# Nanobody design against Bdellovibrionota acylphosphatase

The target is an acylphosphatase from Bdellovibrionota.

Target sequence: MIQRRVFVSGRVQGVGFRAFTLKRAAKFTGLRGFVRNLPDGRVEALFAGANSAVSAMVEWCRKGPLLASVTDIEIKEEPFDEKLSVFSLKY

Starting nanobody, numbered sequentially along the chain: QVQLVESGGGPVEAGGSLRLSCAASGRTSSLEVMAWFRQAPGKEREFLSVLFFGDRFISIADSVKGRFTMSRDPAKITVYLQMNGLKPEDTAVYYCAAIRKGRDFTYAVASDYGDWGQGTQVTVSS

In silico complex, binder last:
Amino acid sequence: MIQRRVFVSGRVQGVGFRAFTLKRAAKFTGLRGFVRNLPDGRVEALFAGANSAVSAMVEWCRKGPLLASVTDIEIKEEPFDEKLSVFSLKY
Amino acid sequence: QVQLVESGGGPVEAGGSLRLSCAASGRTSSLEVMAWFRQAPGKEREFLSVLFFGDRFISIADSVKGRFTMSRDPAKITVYLQMNGLKPEDTAVYYCAAIRKGRDFTYAVASDYGDWGQGTQVTVSS
């Protein structure tokens, strides 16, 4: 079980990033965390779960949905938090 | 407060088509998503489709994929459900629902929706 926090920059809001992240995350049993839009125009995602699931989600975030244009990605490894809820859209 | 009003339901022959509309009014700038659900007699509400306004994202439930499509009017807060190839099993009350900004949600679960329309009846005869 690992946990990674991702910050995605570029044209990443209003292009389906949060919704497609939710849809893709639902395919991984036991994946926890959230995705949200930040006031500064970035998308923040927190992925916690099996190494393969977290790695797949981080790799997907490098490109995002078809309409997104990702210019930068920041990835932070964090201690696994057992109290995280099922993966959801966070406000 | 947000009000949701469905329209376009009614009787239709099997194989036919209907287009449902849901008009939102009131504090519509507070909406994050709008969705379609249906409830057949004796059944729980079933998720059909969702639209995210901020993300321009639409998703359709697998059970109706290929027959139903969701769309929106870009000029106003109105969403549509186009239903083709209707079957008697599609007979149900169809509901429009919405989630406001500021809530955590997963979008396919009826209990996450705080605003609901009154519903419109669709009856498919054989």
């Amino acid at each position: 079980m690992i946990q990674r926090r991702v910050f995605v920059s570029g044209r990443v809001q209003g292009v389906g990033f949060r919704a497609f992240t939710l849809k893709r995350a639902a395919k991984f049993t036991g994946l926890r965390g959230f995705v949200r839009n930040l006031p500064d125009g970035r998308v923040e995602a927190l992925f916690a779960g099996a190494n393969s699931a977290v790695s797949a989600m981080v790799e997907w975030c490098r490109k995002g949905p078809l309409l997104a244009s990702v210019t930068d990605i920041e990835i932070k490894e964090e201690p696994f938090d057992e109290k995280l809820s099922v993966f959801s859209l966070k406000y | 407060q947000v009000q949701l009003v469905e329209s376009g339901g009614g009787p239709v022959e099997a194989g036919g088509s209907l287009r449902l509309s849901c008009a939102a009014s009131g504090r519509t700038s507070s909406l994050e998503v709008m969705a379609w659900f249906r409830q057949a007699p004796g059944k729980e509400r079933e998720f059909l489709s969702v639209l995210f306004f901020g993300d321009r994202f639409i998703s359709i439930a697998d059970s109706v994929k290929g027959r139903f499509t969701m769309s929106r009017d870009p000029a106003k807060i109105t969403v549509y459900l186009q239903m083709n190839g209707l079957k008697p099993e599609d007979t149900a009350v169809y509901y429009c629902a919405a989630i406001r900004k500021g809530r955590d949600f997963t979008y396919a679960v009826a209990s996450d929706y705080g605003d609901w329309g009154q519903g419109t009846q669709v009856t498919v005869s054989s």

All structures and binding effects here are computed, and none of these binders has been made or assayed.

## 1. D104E

The binder's D104, in CDR3, rests against target K90 and hydrogen bonds to the backbone of target Y91. Lengthening it to glutamate outperforms the starting nanobody in silico, and the result becomes the parent sequence. E104 trades those partners for target S88, which it contacts and hydrogen bonds to, while binder F52 loses touch with target L22. The extra methylene probably lets the carboxylate reach a better polar partner.

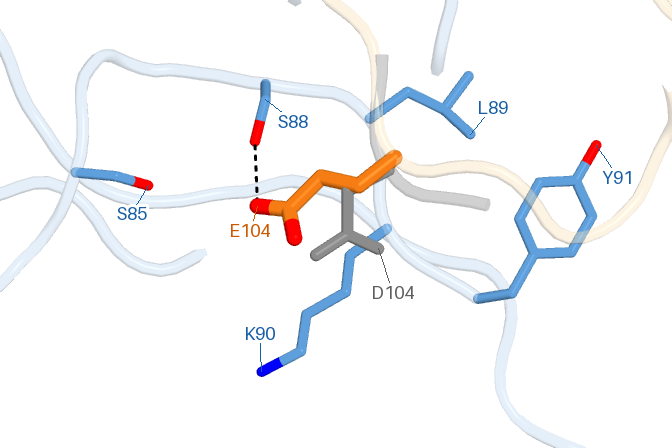
D104E, with the old side chain in gray, the new one in orange, and target residues including S88, K90 and Y91 in blue. These views use one predicted model apiece and draw its polar contacts as dashes; the text goes by what most predictions agree on, which may be fewer bonds.

## 2. F57W

In CDR2, F57 lies against the target's helical residues A19, F20 and K23. Tryptophan here is predicted to be very harmful, and the parent sequence stays. The complex can no longer be modelled reliably, so the new contacts are unknown. The larger indole may not fit against the helix.

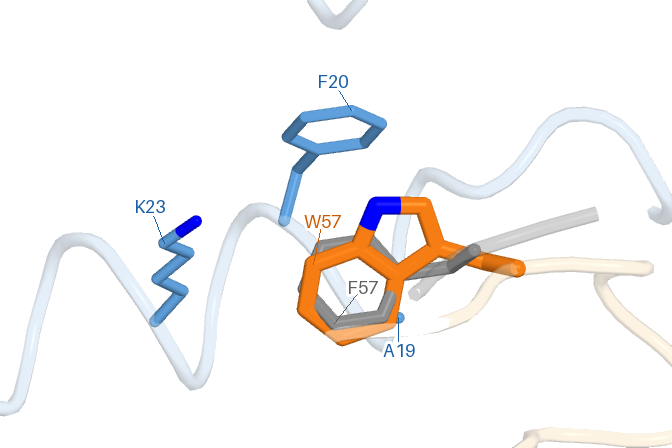
F57W near target A19, F20 and K23.

## 3. D55E

CDR2 residue D55 makes a backbone-to-backbone hydrogen bond with target G16 and a salt bridge with target R18. The glutamate version outperforms the parent sequence in silico and replaces it. E55 keeps the salt bridge, lies against target G16 and R18, and hydrogen bonds to the backbone of G16 and F17. Binder R56 also comes into contact with target L67. Backbone NH groups at the start of a helix suit a negative charge, and the longer side chain likely reaches them more easily.

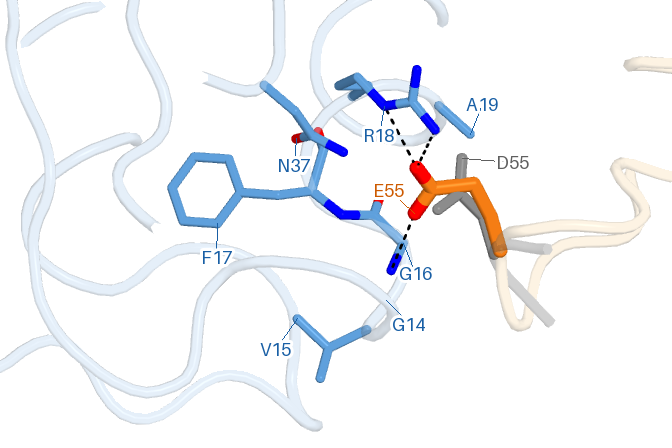
D55E beside target G16, F17, R18 and A19.

## 4. R56L

The binder's R56, also in CDR2, leans on L67 in a target loop. Leucine is predicted to be harmless but no improvement, so it is not adopted. L56 meets the same residue, which suggests that this contact needs only an aliphatic stretch of side chain and no charge.

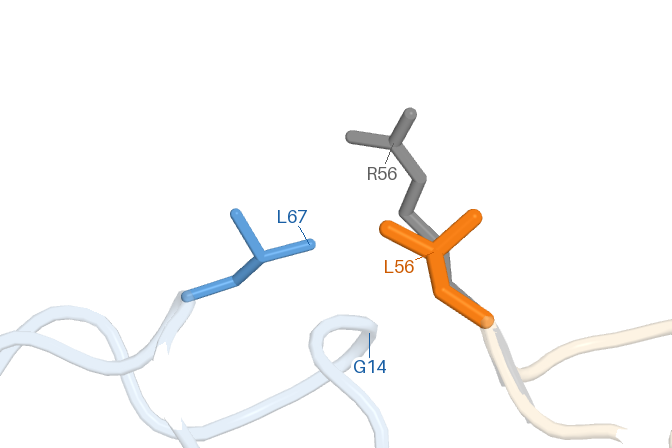
R56L with target G14 and L67.

## 5. Y107W

Y107 in CDR3 sits against L22 and K23 of the target helix. With tryptophan, the design underperforms by a wide margin in silico, and tyrosine stays. W107 keeps both partners and adds target A19. Binder F52 gains contact with target L89, while R56 loses target L67. The bulkier ring may shift the nanobody on the helix, though the contacts alone do not explain so large a drop.

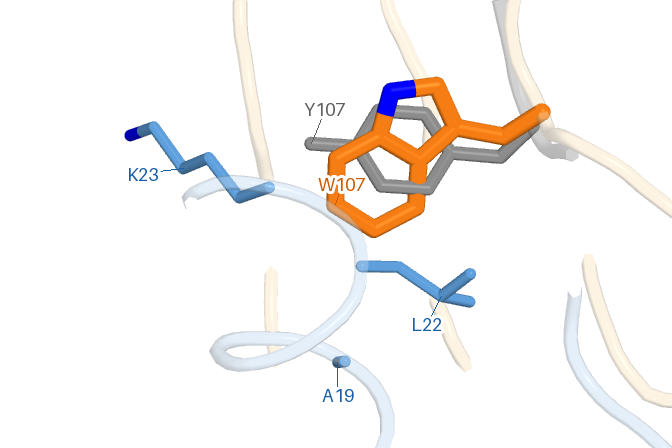
Y107W at target A19, L22 and K23.

## 6. S59D

S59, on the CDR2 side of the binder, only grazes target K23. Aspartate is predicted to be helpful and joins the parent sequence. D59 lies against K23 and forms a salt bridge with it, although binder T106 loses contact with target S88. Giving the lysine an oppositely charged partner is the likely source of the gain.

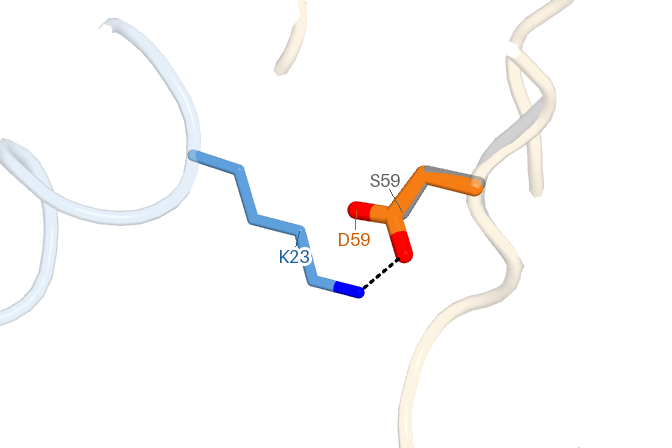
S59D next to target K23.

## 7. G102A

CDR3 residue G102 makes only glancing contact with target Y91. The alanine design underperforms the parent sequence in silico and is dropped. A102 is just as marginal at Y91, while binder E104 picks up target K90 and T106 regains target S88. These contacts do not account for the loss; the loop may need the backbone freedom of glycine.

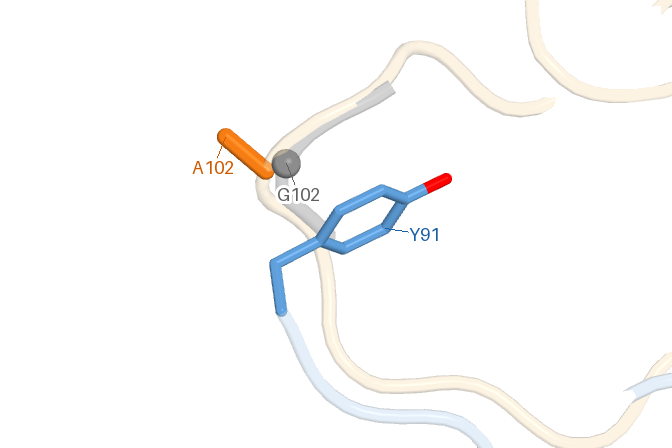
G102A near target Y91.

## 8. E55I

In the parent sequence, E55 hydrogen bonds to the backbone of target G16, touches G16, R18 and A19, and pairs with the charge of R18. Isoleucine is predicted to be severely harmful, so glutamate is retained. I55 keeps only a nonpolar contact with G16. Binder R56 and K101 lose target L67 and Y91, respectively, and framework K65 no longer sits near the like charge of target K23. A hydrocarbon side chain cannot supply the salt bridge or hydrogen bonds, which probably anchor CDR2.

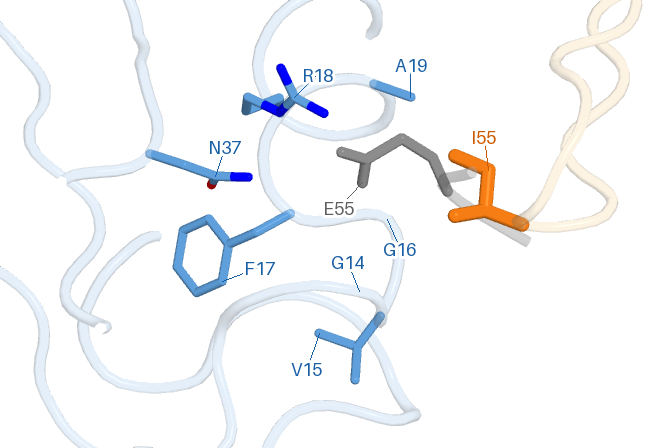
E55I among target G16, F17, R18 and A19.

## 9. F52L

The CDR2 residue F52 spans target A19, on the helix, and L89, on a strand. In silico, leucine underperforms badly and is rejected. L52 reaches only A19. Binder E32, in CDR1, loses its salt bridge with target R18 and settles against Y91. E55 shifts its hydrogen bonding from the backbone of target G16 to that of R18 and A19, and R56 loses target L67. The smaller side chain seems to underfill this space, letting its neighbors rearrange.

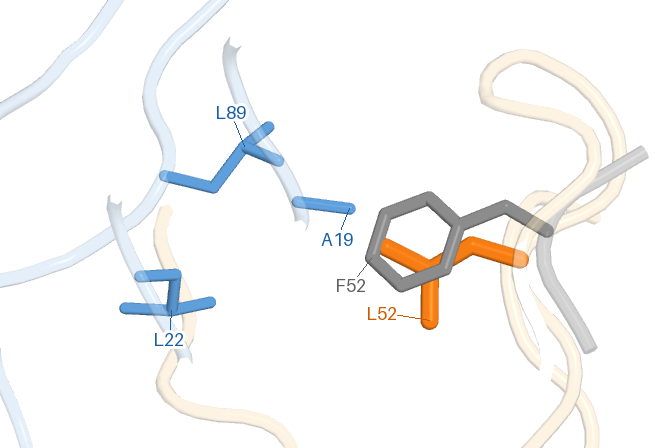
F52L with target A19, L22 and L89.

## 10. R56L

Leucine is tried again at binder R56, which still touches target L67, this time with D59 in the parent sequence. Once more it is predicted to be harmless, with no gain, and arginine stays. L56 preserves the L67 contact, so the charge appears dispensable in this background too.

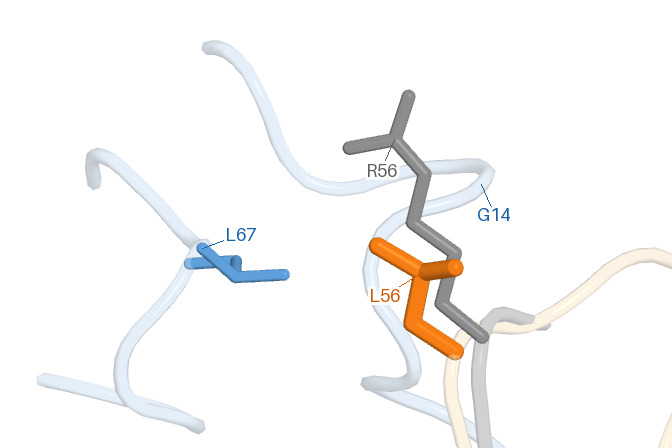
R56L alongside target G14 and L67.

## 11. Y107R

Arginine replaces the binder's Y107, whose ring lies on target L22 and K23. The substitution is predicted to be highly harmful and is not kept. No trustworthy binding arrangement emerges. Losing the ring and placing a positive charge near K23 could both contribute.

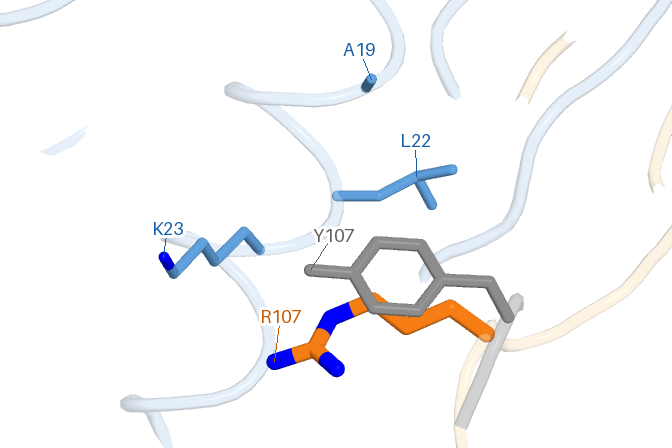
Y107R near target A19, L22 and K23.

## 12. F105L

F105 in CDR3 rests on target L89, and their backbones share a hydrogen bond. Leucine underperforms in silico, leaving the parent sequence unchanged. L105 keeps the backbone bond, but its side chain contacts target L22 instead of L89. Binder E32 loses its salt bridge to target R18 and its hydrogen bond to Y91, now simply lying against Y91, and binder K101 loses that tyrosine. E104 gains a salt bridge with target K90, evidently not enough to compensate. The phenyl ring probably helps hold CDR3 in place along the strand.

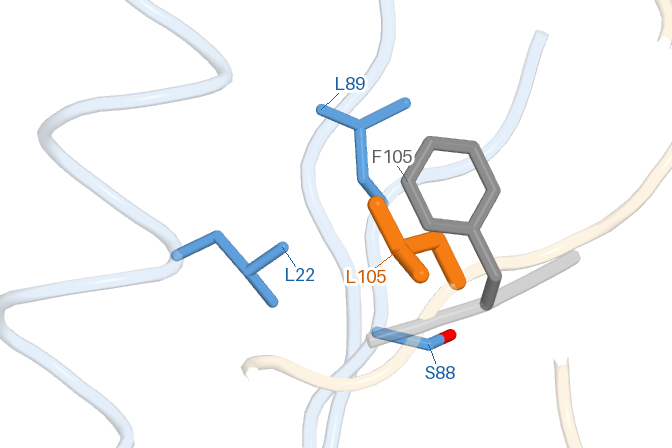
F105L with target L22, S88 and L89.

## 13. G54H

G54 in CDR2 just brushes target G14. Histidine outperforms glycine in silico and is carried into the parent sequence. H54 is no more engaged with G14, and the only new contact is between binder E32 and target Y91. The contacts offer no clear explanation, though an effect on the shape of CDR2 is possible.

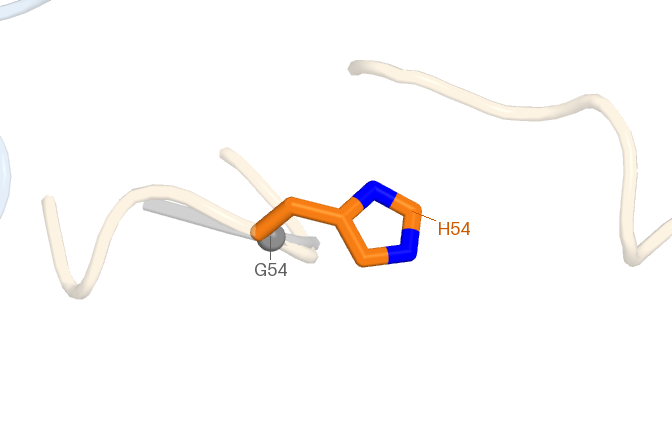
G54H, with no target residue close enough to be drawn.

## 14. E104L

The binder's E104 now hydrogen bonds to target S85 and S88 and lies against S88. Swapping it for leucine is predicted to be very harmful, so the parent sequence stands. L104 touches target S88 and K90 but makes no hydrogen bonds. Binder F105 gains contact with target Y91, and E55 loses its bond to the backbone of target F17. The serines apparently call for a polar partner that nonpolar contact cannot replace.

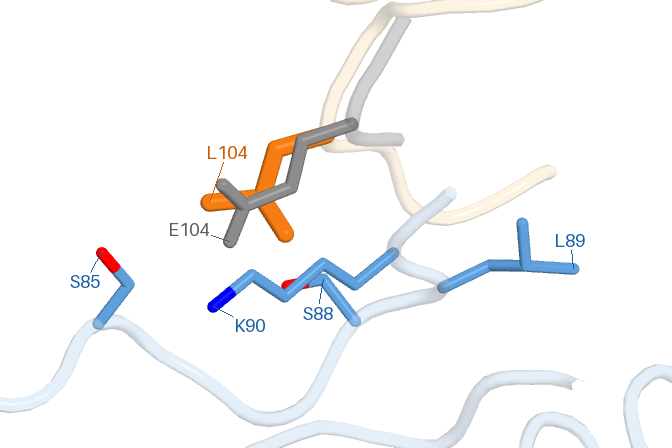
E104L beside target S85, S88, L89 and K90.

## 15. Y107L

This design puts leucine in place of binder Y107, the partner of target L22 and K23. It underperforms sharply in silico and is discarded. L107 holds L22 but not K23. Binder F52 gains target L89, and E55 loses contact with target A19. Leucine is likely too short to cover both helix residues, and hydrophobicity alone seems insufficient.

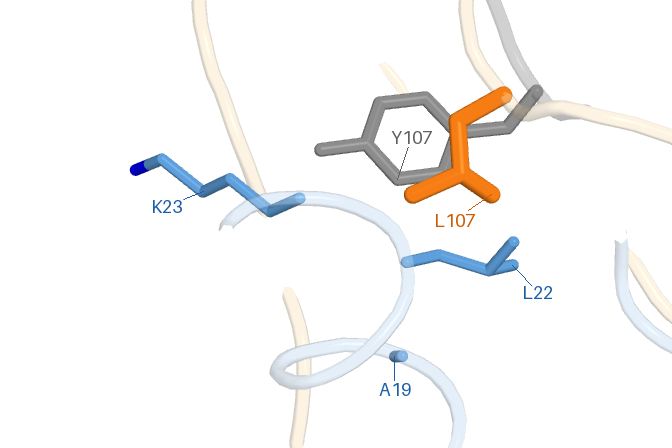
Y107L at target A19, L22 and K23.

## 16. G102D

Binder G102, at the fringe of target Y91, becomes aspartate. The predicted effect is harmful, and glycine remains. D102 has no consistent contact with the target. Nearby, binder E104 loses its hydrogen bond to target S85 and its close fit against S88, touching K90 instead. Together with the alanine result, this suggests that a side chain here disturbs the CDR3 loop.

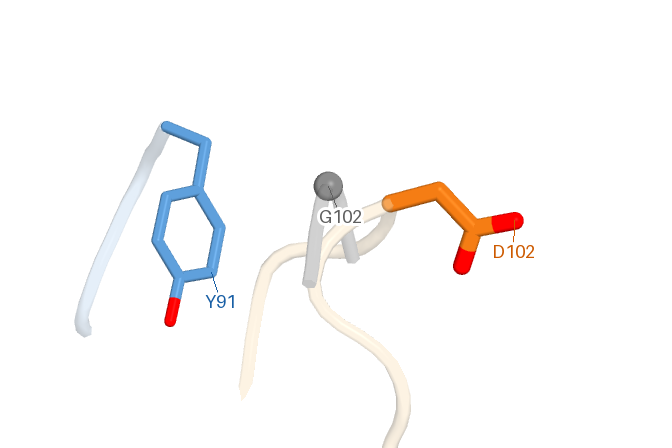
G102D near target Y91.

## 17. Y107H

Histidine offers a smaller, more polar ring than binder Y107 presents to target L22 and K23. This design underperforms the parent sequence by far in silico and is set aside. Its placement on the target is too uncertain to assign contacts. Since tryptophan, arginine and leucine also fare poorly, the site seems to need tyrosine's particular size and shape, and perhaps its hydroxyl.

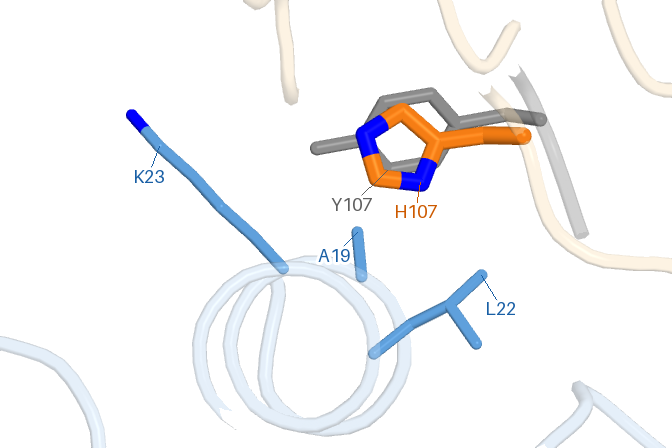
Y107H near target A19, L22 and K23.

## 18. R56K

Lysine keeps the positive charge of binder R56, which touches target L67. The substitution is predicted to be harmless, without benefit, and is not carried forward. K56 contacts L67 as arginine and leucine do, consistent with a tolerant position.

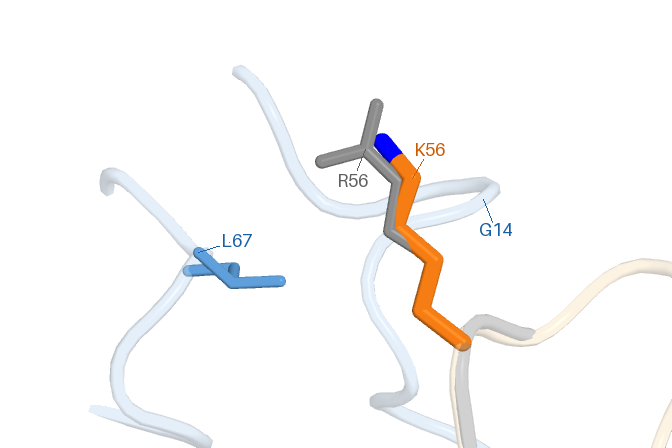
R56K with target G14 and L67.

## What the predictions favor

The best design is design 13, which carries G54H/D55E/S59D/D104E. It greatly outperforms the starting nanobody in silico, and its interface is modelled with confidence.

Final sequence: QVQLVESGGGPVEAGGSLRLSCAASGRTSSLEVMAWFRQAPGKEREFLSVLFFHERFIDIADSVKGRFTMSRDPAKITVYLQMNGLKPEDTAVYYCAAIRKGREFTYAVASDYGDWGQGTQVTVSS

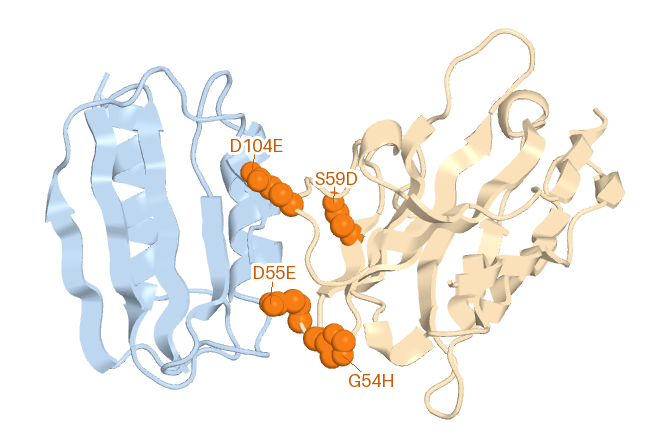
The final complex, with the target in pale blue, the binder in pale orange, and side chains that differ from the start as orange spheres.

The predictions favor acidic binder residues at three polar sites. E55 meets the target's G16–R18 backbone and the charge of R18, D59 pairs with target K23, and E104 hydrogen bonds to target S85 and S88. Glutamate is preferred to aspartate at 55 and 104, probably for its reach. Binder E32 also pairs with target R18, though it is never varied.

The target's helix and neighboring strand favor aromatic partners of a particular size: F52 at A19, F57 across A19, F20 and K23, Y107 on L22 and K23, and F105 on L89, where a backbone hydrogen bond adds support. Binder position 56 accepts arginine, lysine or leucine. Histidine is favored over glycine at 54 for unclear reasons, while glycine does best at 102.

The changes to avoid, on these predictions, are nonpolar residues at binder positions 55 and 104, leucine at 52 or 105, tryptophan at 57, a side chain at 102, and any of the tested replacements for Y107.